# Fitting a minibinder to a DUF771 surface

How does a small helical protein cover a greasy patch while accommodating the charged side chains and backbone groups around it? That is the problem posed by this site on a DUF771 domain-containing protein from Bombilactobacillus, where loops bearing aromatic and aliphatic residues lie beside polar stretches of helix.

The target sequence: MIAIEEIDDVVQAIDLTGQKLVISPDKIIIDKQEYKDLRQKVDNQPVFWKFNDAQQYMGVGANDFKTILYDPKIKKELDIEHGGCVRYWSKGSQYYFLRDEFKKYVDKNKERLMAILCH

The starting binder, 93 residues long: SEENEVSEEEKEKFQEKMAALLNLYLKKQTEKVKKSKLSPKKRRIFNKAIKALQELNEIVDETGDEEIMDLFYEQATKAYEILRRKGIVPKIN

Structure prediction before any mutation:
Amino acid sequence: MIAIEEIDDVVQAIDLTGQKLVISPDKIIIDKQEYKDLRQKVDNQPVFWKFNDAQQYMGVGANDFKTILYDPKIKKELDIEHGGCVRYWSKGSQYYFLRDEFKKYVDKNKERLMAILCH
Amino acid sequence: SEENEVSEEEKEKFQEKMAALLNLYLKKQTEKVKKSKLSPKKRRIFNKAIKALQELNEIVDETGDEEIMDLFYEQATKAYEILRRKGIVPKIN
């Protein structure tokens, strides 16, 4: 009883006597529950980002992030008034970013955005 | 920092911008469905979920209150994403 069915239930237990286990360098072995927990955290991320969320994605300080956001060309591209994905702050409101669209914009324009901070 | 300068016009612009941002989200979700290989039944369930969000957006938009709108958009989209994680609304990716 205990030998085969428990081994079959633990089918992930592999006899490696005289054998070599090779794992691709871009792969890791993690606990199944840990994988599920990590996956759930990714799935639960907010759809809309606020200023601090977007700032963390950019990886810059708050003043630097505002400098980027208010560059005239960037604001024209990002502002929802012009068909972008960001509701800019105004009196009585706060910043709102559509996460996935903002991430795409940043990824596509990374060098151009960082260049604004150099001057 | 001028508290009495939030005019009715500024409130209306805020409502338009917030509704536009949610509508952009819903548009992108719909585009994902069109590119997916969902069965007709799963497409119908997804479209019902999108329609429900659109109807709630109309109700919330009429309040004009930024705090209520912010809370709704965070909680409604979070609830929608939970439904996707649990398989009640089809996953697209």
């Amino acid at each position: 009883m205990i030998a085969i069915e428990e081994i079959d239930d633990v089918v992930q237990a592999i006899d490696l006597t005289g054998q070599k286990l090779v794992i691709s360098p871009d792969k890791i072995i993690i606990d199944k529950q840990e994988y599920k927990d990590l996956r759930q955290k990714v799935d639960n991320q907010p759809v809309f980002w606020k200023f601090n969320d977007a700032q963390q994605y950019m990886g810059v300080g708050a003043n630097d992030f505002k400098t980027i956001l208010y560059d005239p060309k960037i604001k024209k591209e990002l502002d929802i008034e012009h068909g972008g994905c960001v509701r800019y702050w105004s009196k009585g409101s706060q910043y709102y970013f559509l996460r996935d669209e903002f991430k795409k914009y940043v990824d596509k324009n990374k060098e151009r955005l960082m260049a604004i901070l150099c001057h | 920092s001028e508290e009495n300068e939030v005019s009715e016009e500024e409130k209306e612009k805020f409502q338009e911008k917030m509704a536009a941002l949610l509508n952009l989200y819903l548009k992108k979700q719909t585009e994902k469905v069109k590119k997916s290989k969902l069965s007709p039944k799963k497409r119908r369930i997804f479209n019902k979920a999108i329609k429900a969000l659109q109807e709630l957006n109309e109700i919330v938009d009429e309040t004009g209150d930024e705090e209520i709108m912010d809370l709704f958009y965070e909680q409604a989209t979070k609830a929608y994403e939970i439904l996707r994680r649990k398989g009640i609304v089809p996953k697209i990716n």

Every structure and effect here is predicted, and none rests on a binding measurement. Each round makes substitutions in the working design, the best binder so far.

## Round 1

The starting binder has no reliable placement on the target, so what does p.Glu16Lys + p.Tyr73Asn + p.Glu81Asn do? The predicted effect is positive, and all three substitutions enter the working design.

The binder now settles into a defined position. In its third helix, Asn73 lies against target Phe48 and hydrogen-bonds to that residue's backbone, while Asn81 grazes target Asp43, Asn44 and Gln45. Lys16, in the first helix, makes no lasting contact. The gain belongs to the three together.

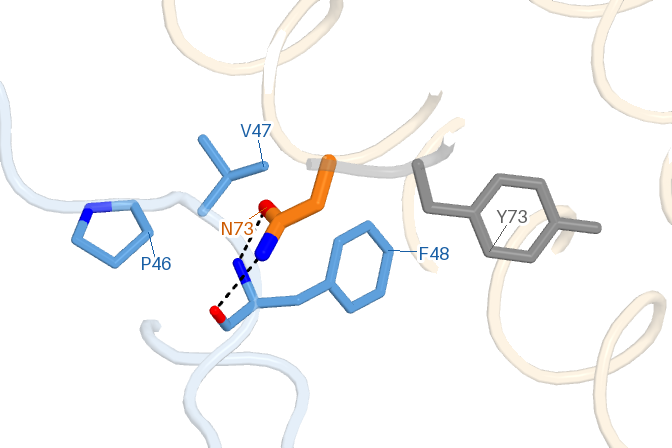
The substitution p.Tyr73Asn, with the old side chain gray, the new one orange, and target Pro46, Val47 and Phe48 blue. Each close-up shows one of several predicted models, with close polar atoms joined by dashes; the discussion ignores those that don't recur across predictions.

## Round 2

How does p.Leu21Val + p.Asp70Tyr + p.Thr77Met fare? Its predicted effect is strongly negative, and the working design stands.

Beforehand, binder Leu21 rests on target Phe48, Cys85 and Tyr96. Binder Asp70 forms a salt bridge with target Lys50 and a hydrogen bond with Tyr96, and binder Thr77 touches target Pro46 and hydrogen-bonds to the Val47 backbone. The variant cannot be placed reliably, and any of the three changes could be responsible.

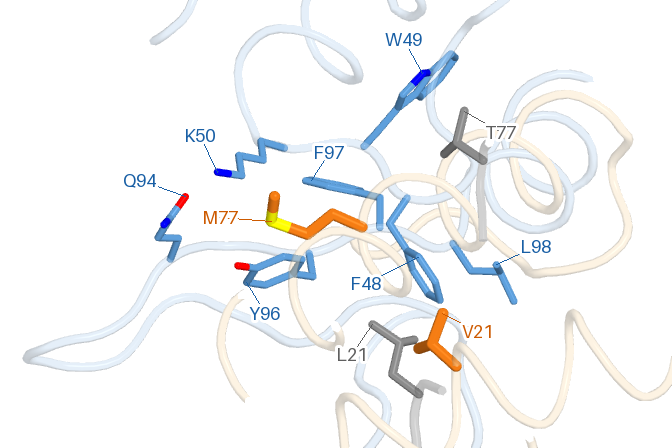
The substitutions p.Thr77Met + p.Leu21Val, laid onto the earlier pose, with target Phe48, Lys50, Tyr96 and their neighbours.

## Round 3

What happens with p.Leu24Ala, in the first helix? The predicted effect is neutral, so leucine stays.

Leu24 sits against target Cys85 and Leu98, whereas alanine only brushes Ile80 and Leu98. Binder Leu21 picks up target Ile80, Val86 and Leu98, which may compensate.

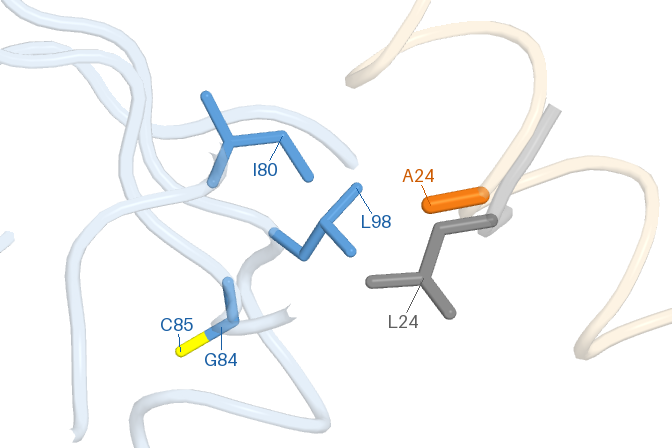
The substitution p.Leu24Ala beside target Ile80, Gly84, Cys85 and Leu98.

## Round 4

What comes of removing a first-helix charge with p.Lys17Asn? The effect is predicted to be negligible, and lysine remains.

Both side chains contact target Ile80, Glu81 and Arg87. The salt bridge to Glu81 becomes a hydrogen bond, suggesting that a neutral polar partner suffices here.

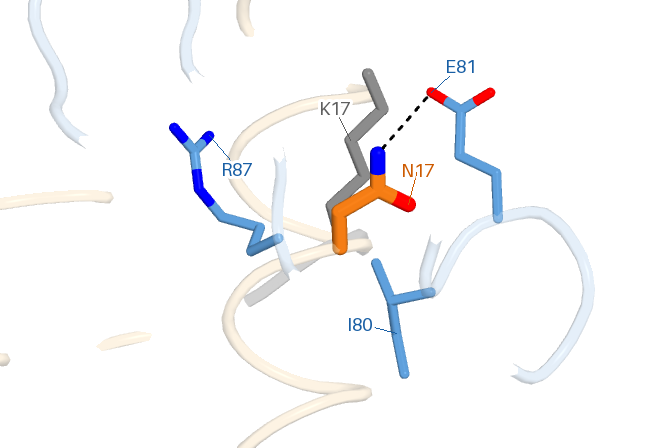
The substitution p.Lys17Asn with target Ile80, Glu81 and Arg87.

## Round 5

How does an exchange of isomers, p.Leu24Ile, turn out? It has a negative predicted effect and is dropped.

With leucine against target Cys85 and Leu98, the binder has a defined position; with isoleucine, its position is uncertain. Since alanine is tolerated, lost contact is an unlikely cause. Isoleucine branches next to the backbone, which may fit this helical site poorly.

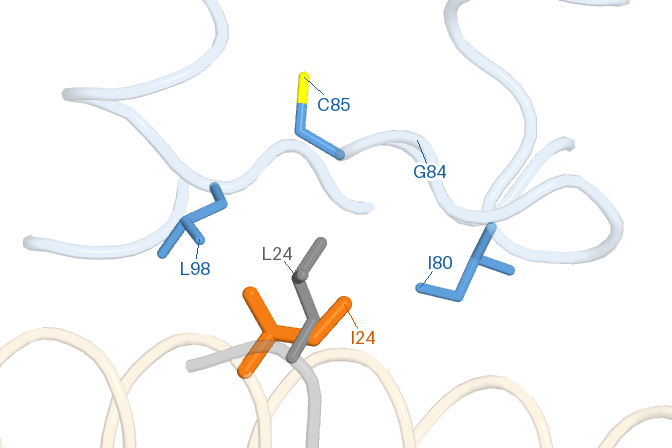
The substitution p.Leu24Ile beside target Ile80, Gly84, Cys85 and Leu98.

## Round 6

What about p.Ile92Val, in the binder's terminal loop? The predicted effect is neutral, leaving the working design unchanged.

Ile92 only skims target Arg99 and Asp100, and the shorter valine keeps no consistent contact. There is probably little to lose.

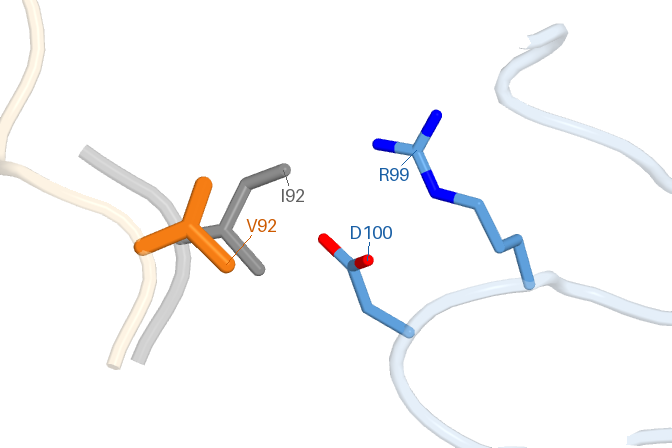
The substitution p.Ile92Val near target Arg99 and Asp100.

## Round 7

What does p.Leu22Phe do in the first helix? A strongly positive effect is predicted, and Phe22 joins the working design.

Leucine contacts target Phe48, while phenylalanine reaches both Phe48 and Tyr96. Binder Leu21 also gains target Ile80, as binder Met69 loses Phe48 and Tyr96. A ring of this size may fit well among the target's aromatics, though the gain could also come from the surrounding rearrangement.

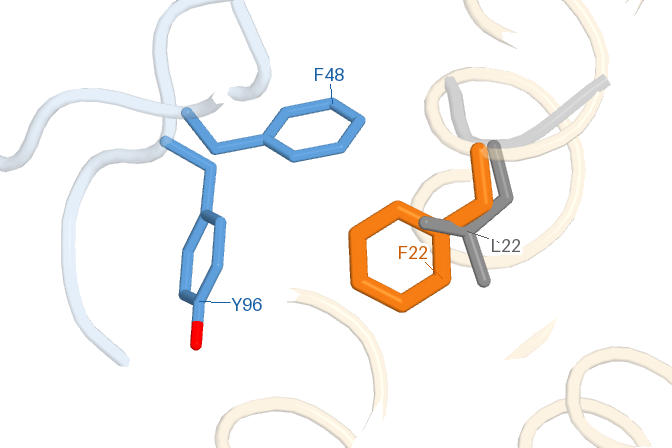
The substitution p.Leu22Phe with target Phe48 and Tyr96.

## Round 8

How does p.Thr77Met behave on its own? The predicted effect is strongly negative, so threonine stays.

Thr77 lies against target Pro46 and hydrogen-bonds to the backbone of Val47. With methionine, no dependable binding position emerges. The longer side chain lacks a hydroxyl and probably cannot reproduce that close polar fit. This substitution could be enough to account for round 2.

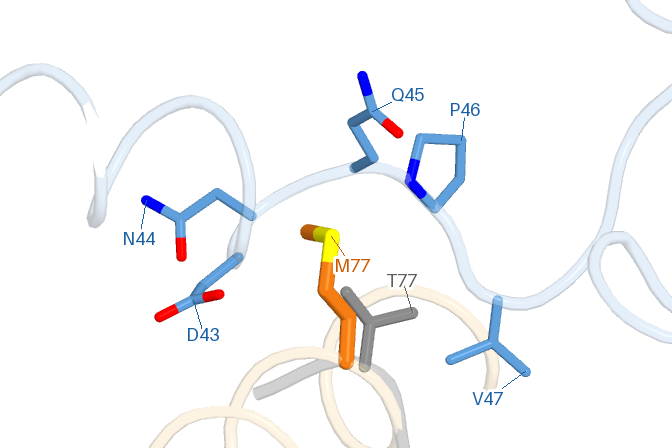
The substitution p.Thr77Met along target Asp43 through Val47.

## Round 9

What follows when p.Tyr25Phe removes a first-helix hydroxyl? The predicted effect is positive, and Phe25 is carried forward.

Either ring contacts target Val47, Phe48 and Leu98, a nonpolar group that plausibly prefers a partner with no hydroxyl to bury. The third helix also adjusts: binder Thr77 gains target Asn44, binder Arg85 meets target Arg39, and binder Asn81 hydrogen-bonds to the target's Gln45 backbone. Salt bridges from binder Glu66 and Asp70 disappear, as does the hydrogen bond from Asn73.

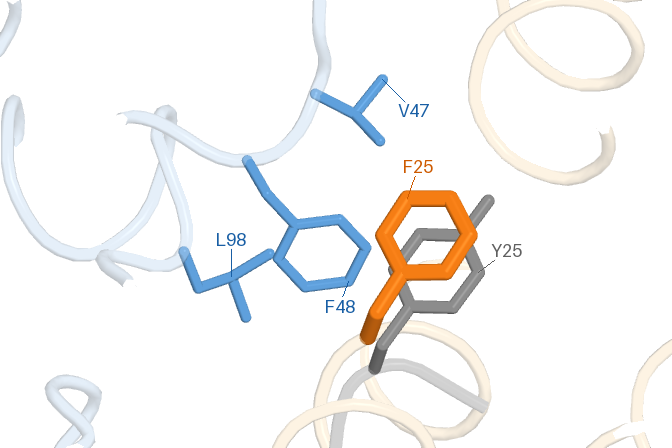
The substitution p.Tyr25Phe with target Val47, Phe48 and Leu98.

## Round 10

How does a larger ring fare in p.Phe22Trp? Its predicted effect is strongly negative, and phenylalanine remains.

Tryptophan still touches target Phe48, and binder Met18 joins it, but binder Phe25 and Phe72 both lose that residue. Binder Lys28 also loses its salt bridge to target Glu101. The bulkier ring seems to displace its neighbours.

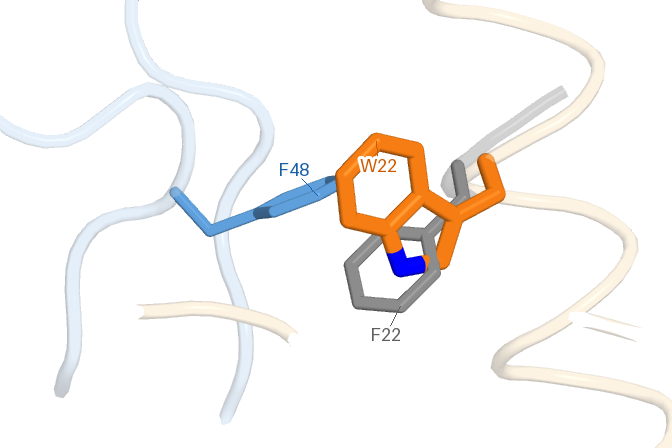
The substitution p.Phe22Trp beside target Phe48.

## Round 11

What does p.Ala20Pro do within the first helix? The predicted effect is neutral, and alanine is kept.

Both residues rest against target Ile80. Proline usually strains a helix, and the contacts do not explain why it is tolerated here.

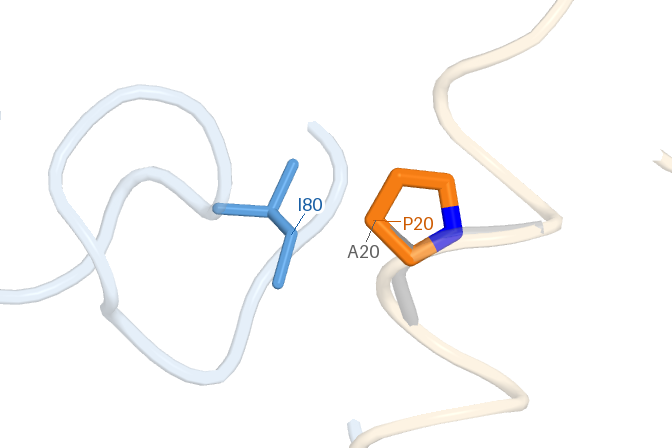
The substitution p.Ala20Pro beside target Ile80.

## Round 12

And p.Pro40Lys, in the second helix? No appreciable effect is predicted, so the working design stands.

Neither residue holds a contact with the target, which probably explains the indifference.

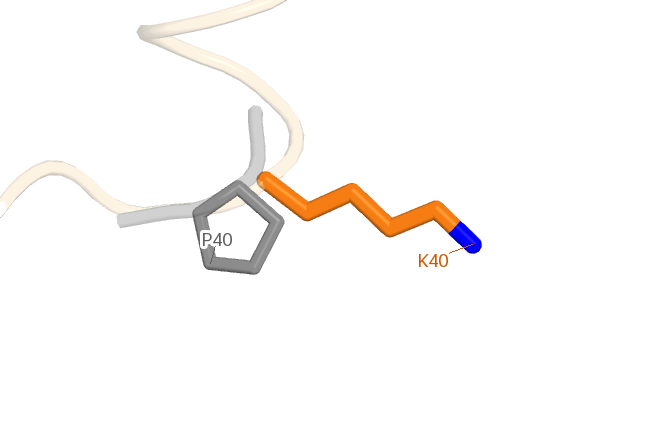
The substitution p.Pro40Lys, with no target residue near enough to draw.

## Round 13

What results from p.Lys17Val + p.Asn81Ile + p.Ile92Leu? Together they have a strongly negative predicted effect, and none is kept.

Val17 retains lysine's neighbours but cannot form its salt bridge to target Glu81, which binder Lys13 takes up. Ile81 touches target Asn44 in place of asparagine's hydrogen bonds to the Asp43 and Gln45 backbone. Leu92 lets go of target Asp100. Lost polar pairing is a plausible cause, but no single substitution can be blamed.

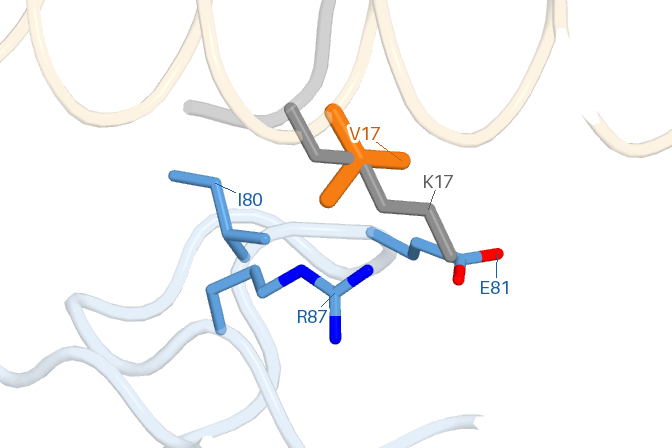
The substitution p.Lys17Val with target Ile80, Glu81 and Arg87.

## Round 14

Where does p.Phe22Pro + p.Asn73Val + p.Asn81Ile lead? The predicted effect is about neutral, and the working design is retained.

Pro22 keeps only a trace of phenylalanine's contact with target Phe48, and Ile81 again gives up the backbone hydrogen bonds. However, Val73 touches target Tyr96 as well as Phe48, and binder Leu21 gains target Val86, Phe97 and Leu98. New nonpolar contacts may offset the losses. In this combination, at least, neither Phe22 nor Asn81 is indispensable.

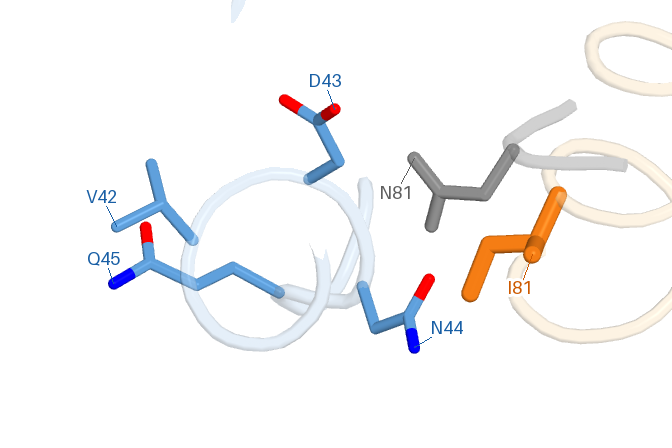
The substitution p.Asn81Ile with target Val42, Asp43, Asn44 and Gln45.

## Round 15

How does p.Leu24Ala + p.Phe25Met + p.Arg85Pro compare? The predicted effect is strongly negative, and the set is discarded.

In the working design, Leu24 and Phe25 together cover target Val47, Phe48, Cys85 and Leu98, while Arg85 forms a salt bridge with target Asp43. The variant finds no convincing placement. Alanine alone is tolerated in round 3, so suspicion falls on the lost ring, the third-helix proline or the combination.

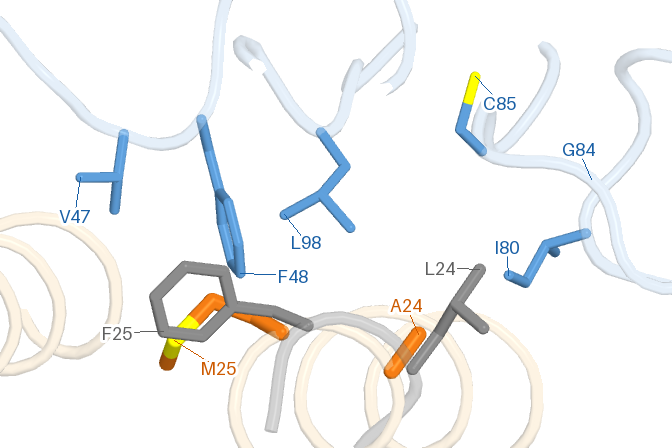
The substitutions p.Phe25Met + p.Leu24Ala with target Val47, Phe48, Cys85, Leu98 and their neighbours.

## Round 16

What does p.Phe72Asp do in the third helix? A strongly negative effect is predicted, so Phe72 stays.

Phenylalanine lies against target Phe48, and with aspartate the binder's position becomes uncertain. A short charged group is probably costly to bury beside that ring, and may also weaken the binder's own packing.

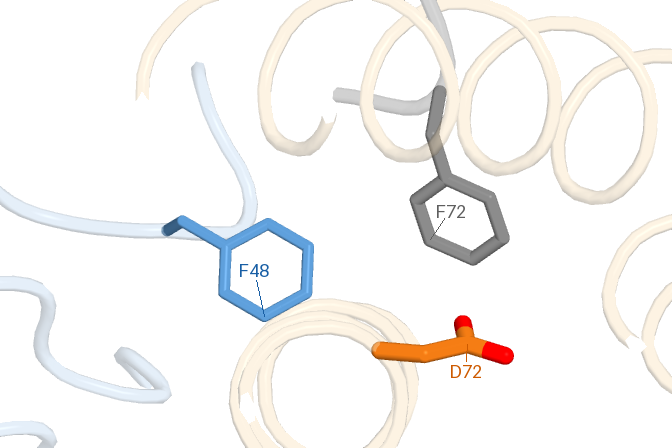
The substitution p.Phe72Asp, laid onto the earlier pose, beside target Phe48.

## Round 17

What comes of p.Glu10Asp + p.Tyr80Trp + p.Ile92Phe? Their predicted effect is strongly negative, and all three are dropped.

Binder position 10 has no lasting target contact either way. Trp80 loses tyrosine's contact with target Val47, while Phe92 reaches target Arg99 in addition to Asp100. As in round 10, binder Phe25 and Phe72 leave target Phe48 and binder Lys28 loses its salt bridge. The recurrence suggests that these contacts matter, whichever substitution disturbs them.

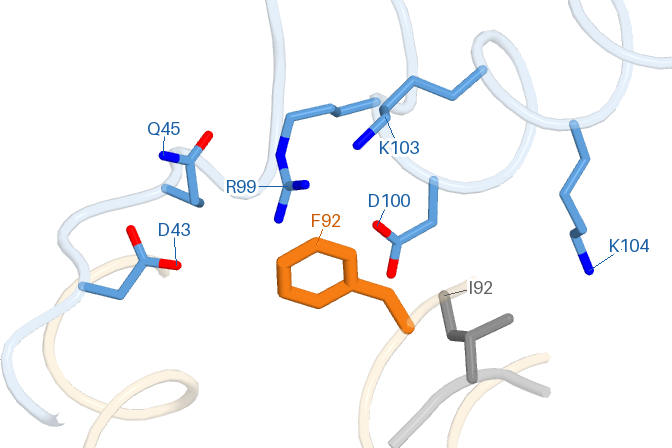
The substitution p.Ile92Phe with target Arg99, Asp100 and nearby residues.

## Round 18

How does p.Lys28Glu + p.Lys78Glu + p.Ile82Val turn out? The effect is predicted to be strongly negative, leaving the working design as it is.

In the first helix, Glu28 replaces a salt bridge to target Glu101 with two neighbouring negative charges. Glu78 and Val82 lose faint contacts around target Asp43, and binder Asn81 loses its hydrogen bond to target Gln45. Repulsion is a likely contributor, although it is not tested alone.

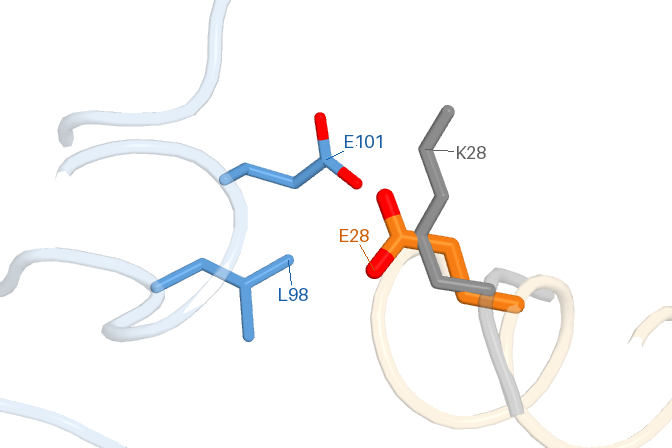
The substitution p.Lys28Glu with target Leu98 and Glu101.

## Round 19

What happens with p.Phe22Leu + p.Phe25Tyr + p.Arg85Tyr? The predicted effect is strongly negative, and the variant is set aside.

Leu22 and Tyr25 touch the same target residues as the phenylalanines, but undo two individually favorable substitutions, a reminder that the same neighbours need not mean the same fit. Tyr85 stays against target Arg39 and loses the salt bridge to Asp43; its share of the outcome is unknown.

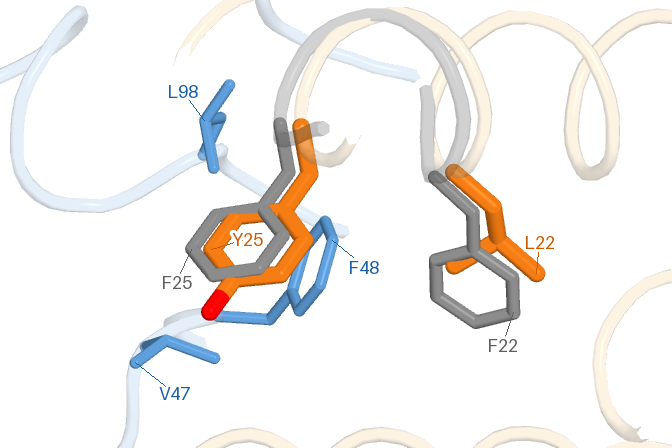
The substitutions p.Phe25Tyr + p.Phe22Leu with target Val47, Phe48 and Leu98.

## What this target wants

The best design is the one from round 9, carrying p.Glu16Lys + p.Leu22Phe + p.Tyr25Phe + p.Tyr73Asn + p.Glu81Asn. Relative to the start, the predicted effect is strongly positive, and the interface is modelled with confidence.

Its sequence: SEENEVSEEEKEKFQKKMAALFNLFLKKQTEKVKKSKLSPKKRRIFNKAIKALQELNEIVDETGDEEIMDLFNEQATKAYNILRRKGIVPKIN

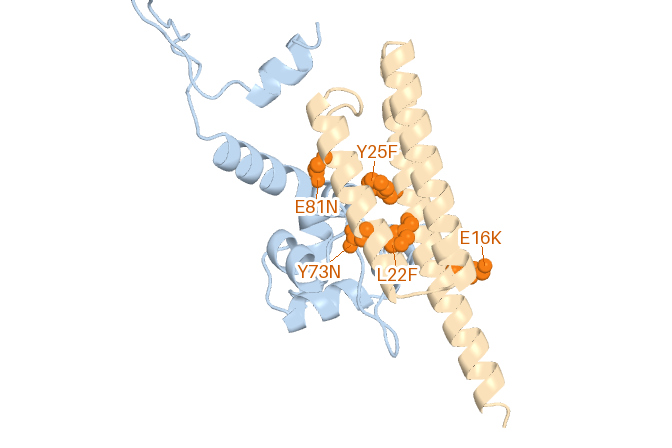
The final complex, with the target pale blue, the binder pale orange and side chains that differ from the start as orange spheres.

The predictions favor a closely fitted nonpolar cluster around target Phe48, built from binder Leu21, Phe22, Phe25 and Phe72. In single substitutions, phenylalanine is preferred to leucine or tryptophan at 22, to tyrosine at 25 and to aspartate at 72. Neighbouring position 24 accepts leucine or alanine, but isoleucine is disfavored.

Around that cluster, the predictions favor matched polar partners, most clearly binder Thr77 against the backbone of target Val47. Binder position 17 can meet target Glu81 with lysine or asparagine. Support is less direct for binder Lys28 opposite target Glu101, and for binder Asn81 and Arg85 near target Asp43, since these change only in combinations.

The modelled outcomes argue against methionine at 77, a charge within the aromatic cluster, extra bulk that draws the binder's rings off target Phe48 and, more tentatively, an acidic residue facing target Glu101.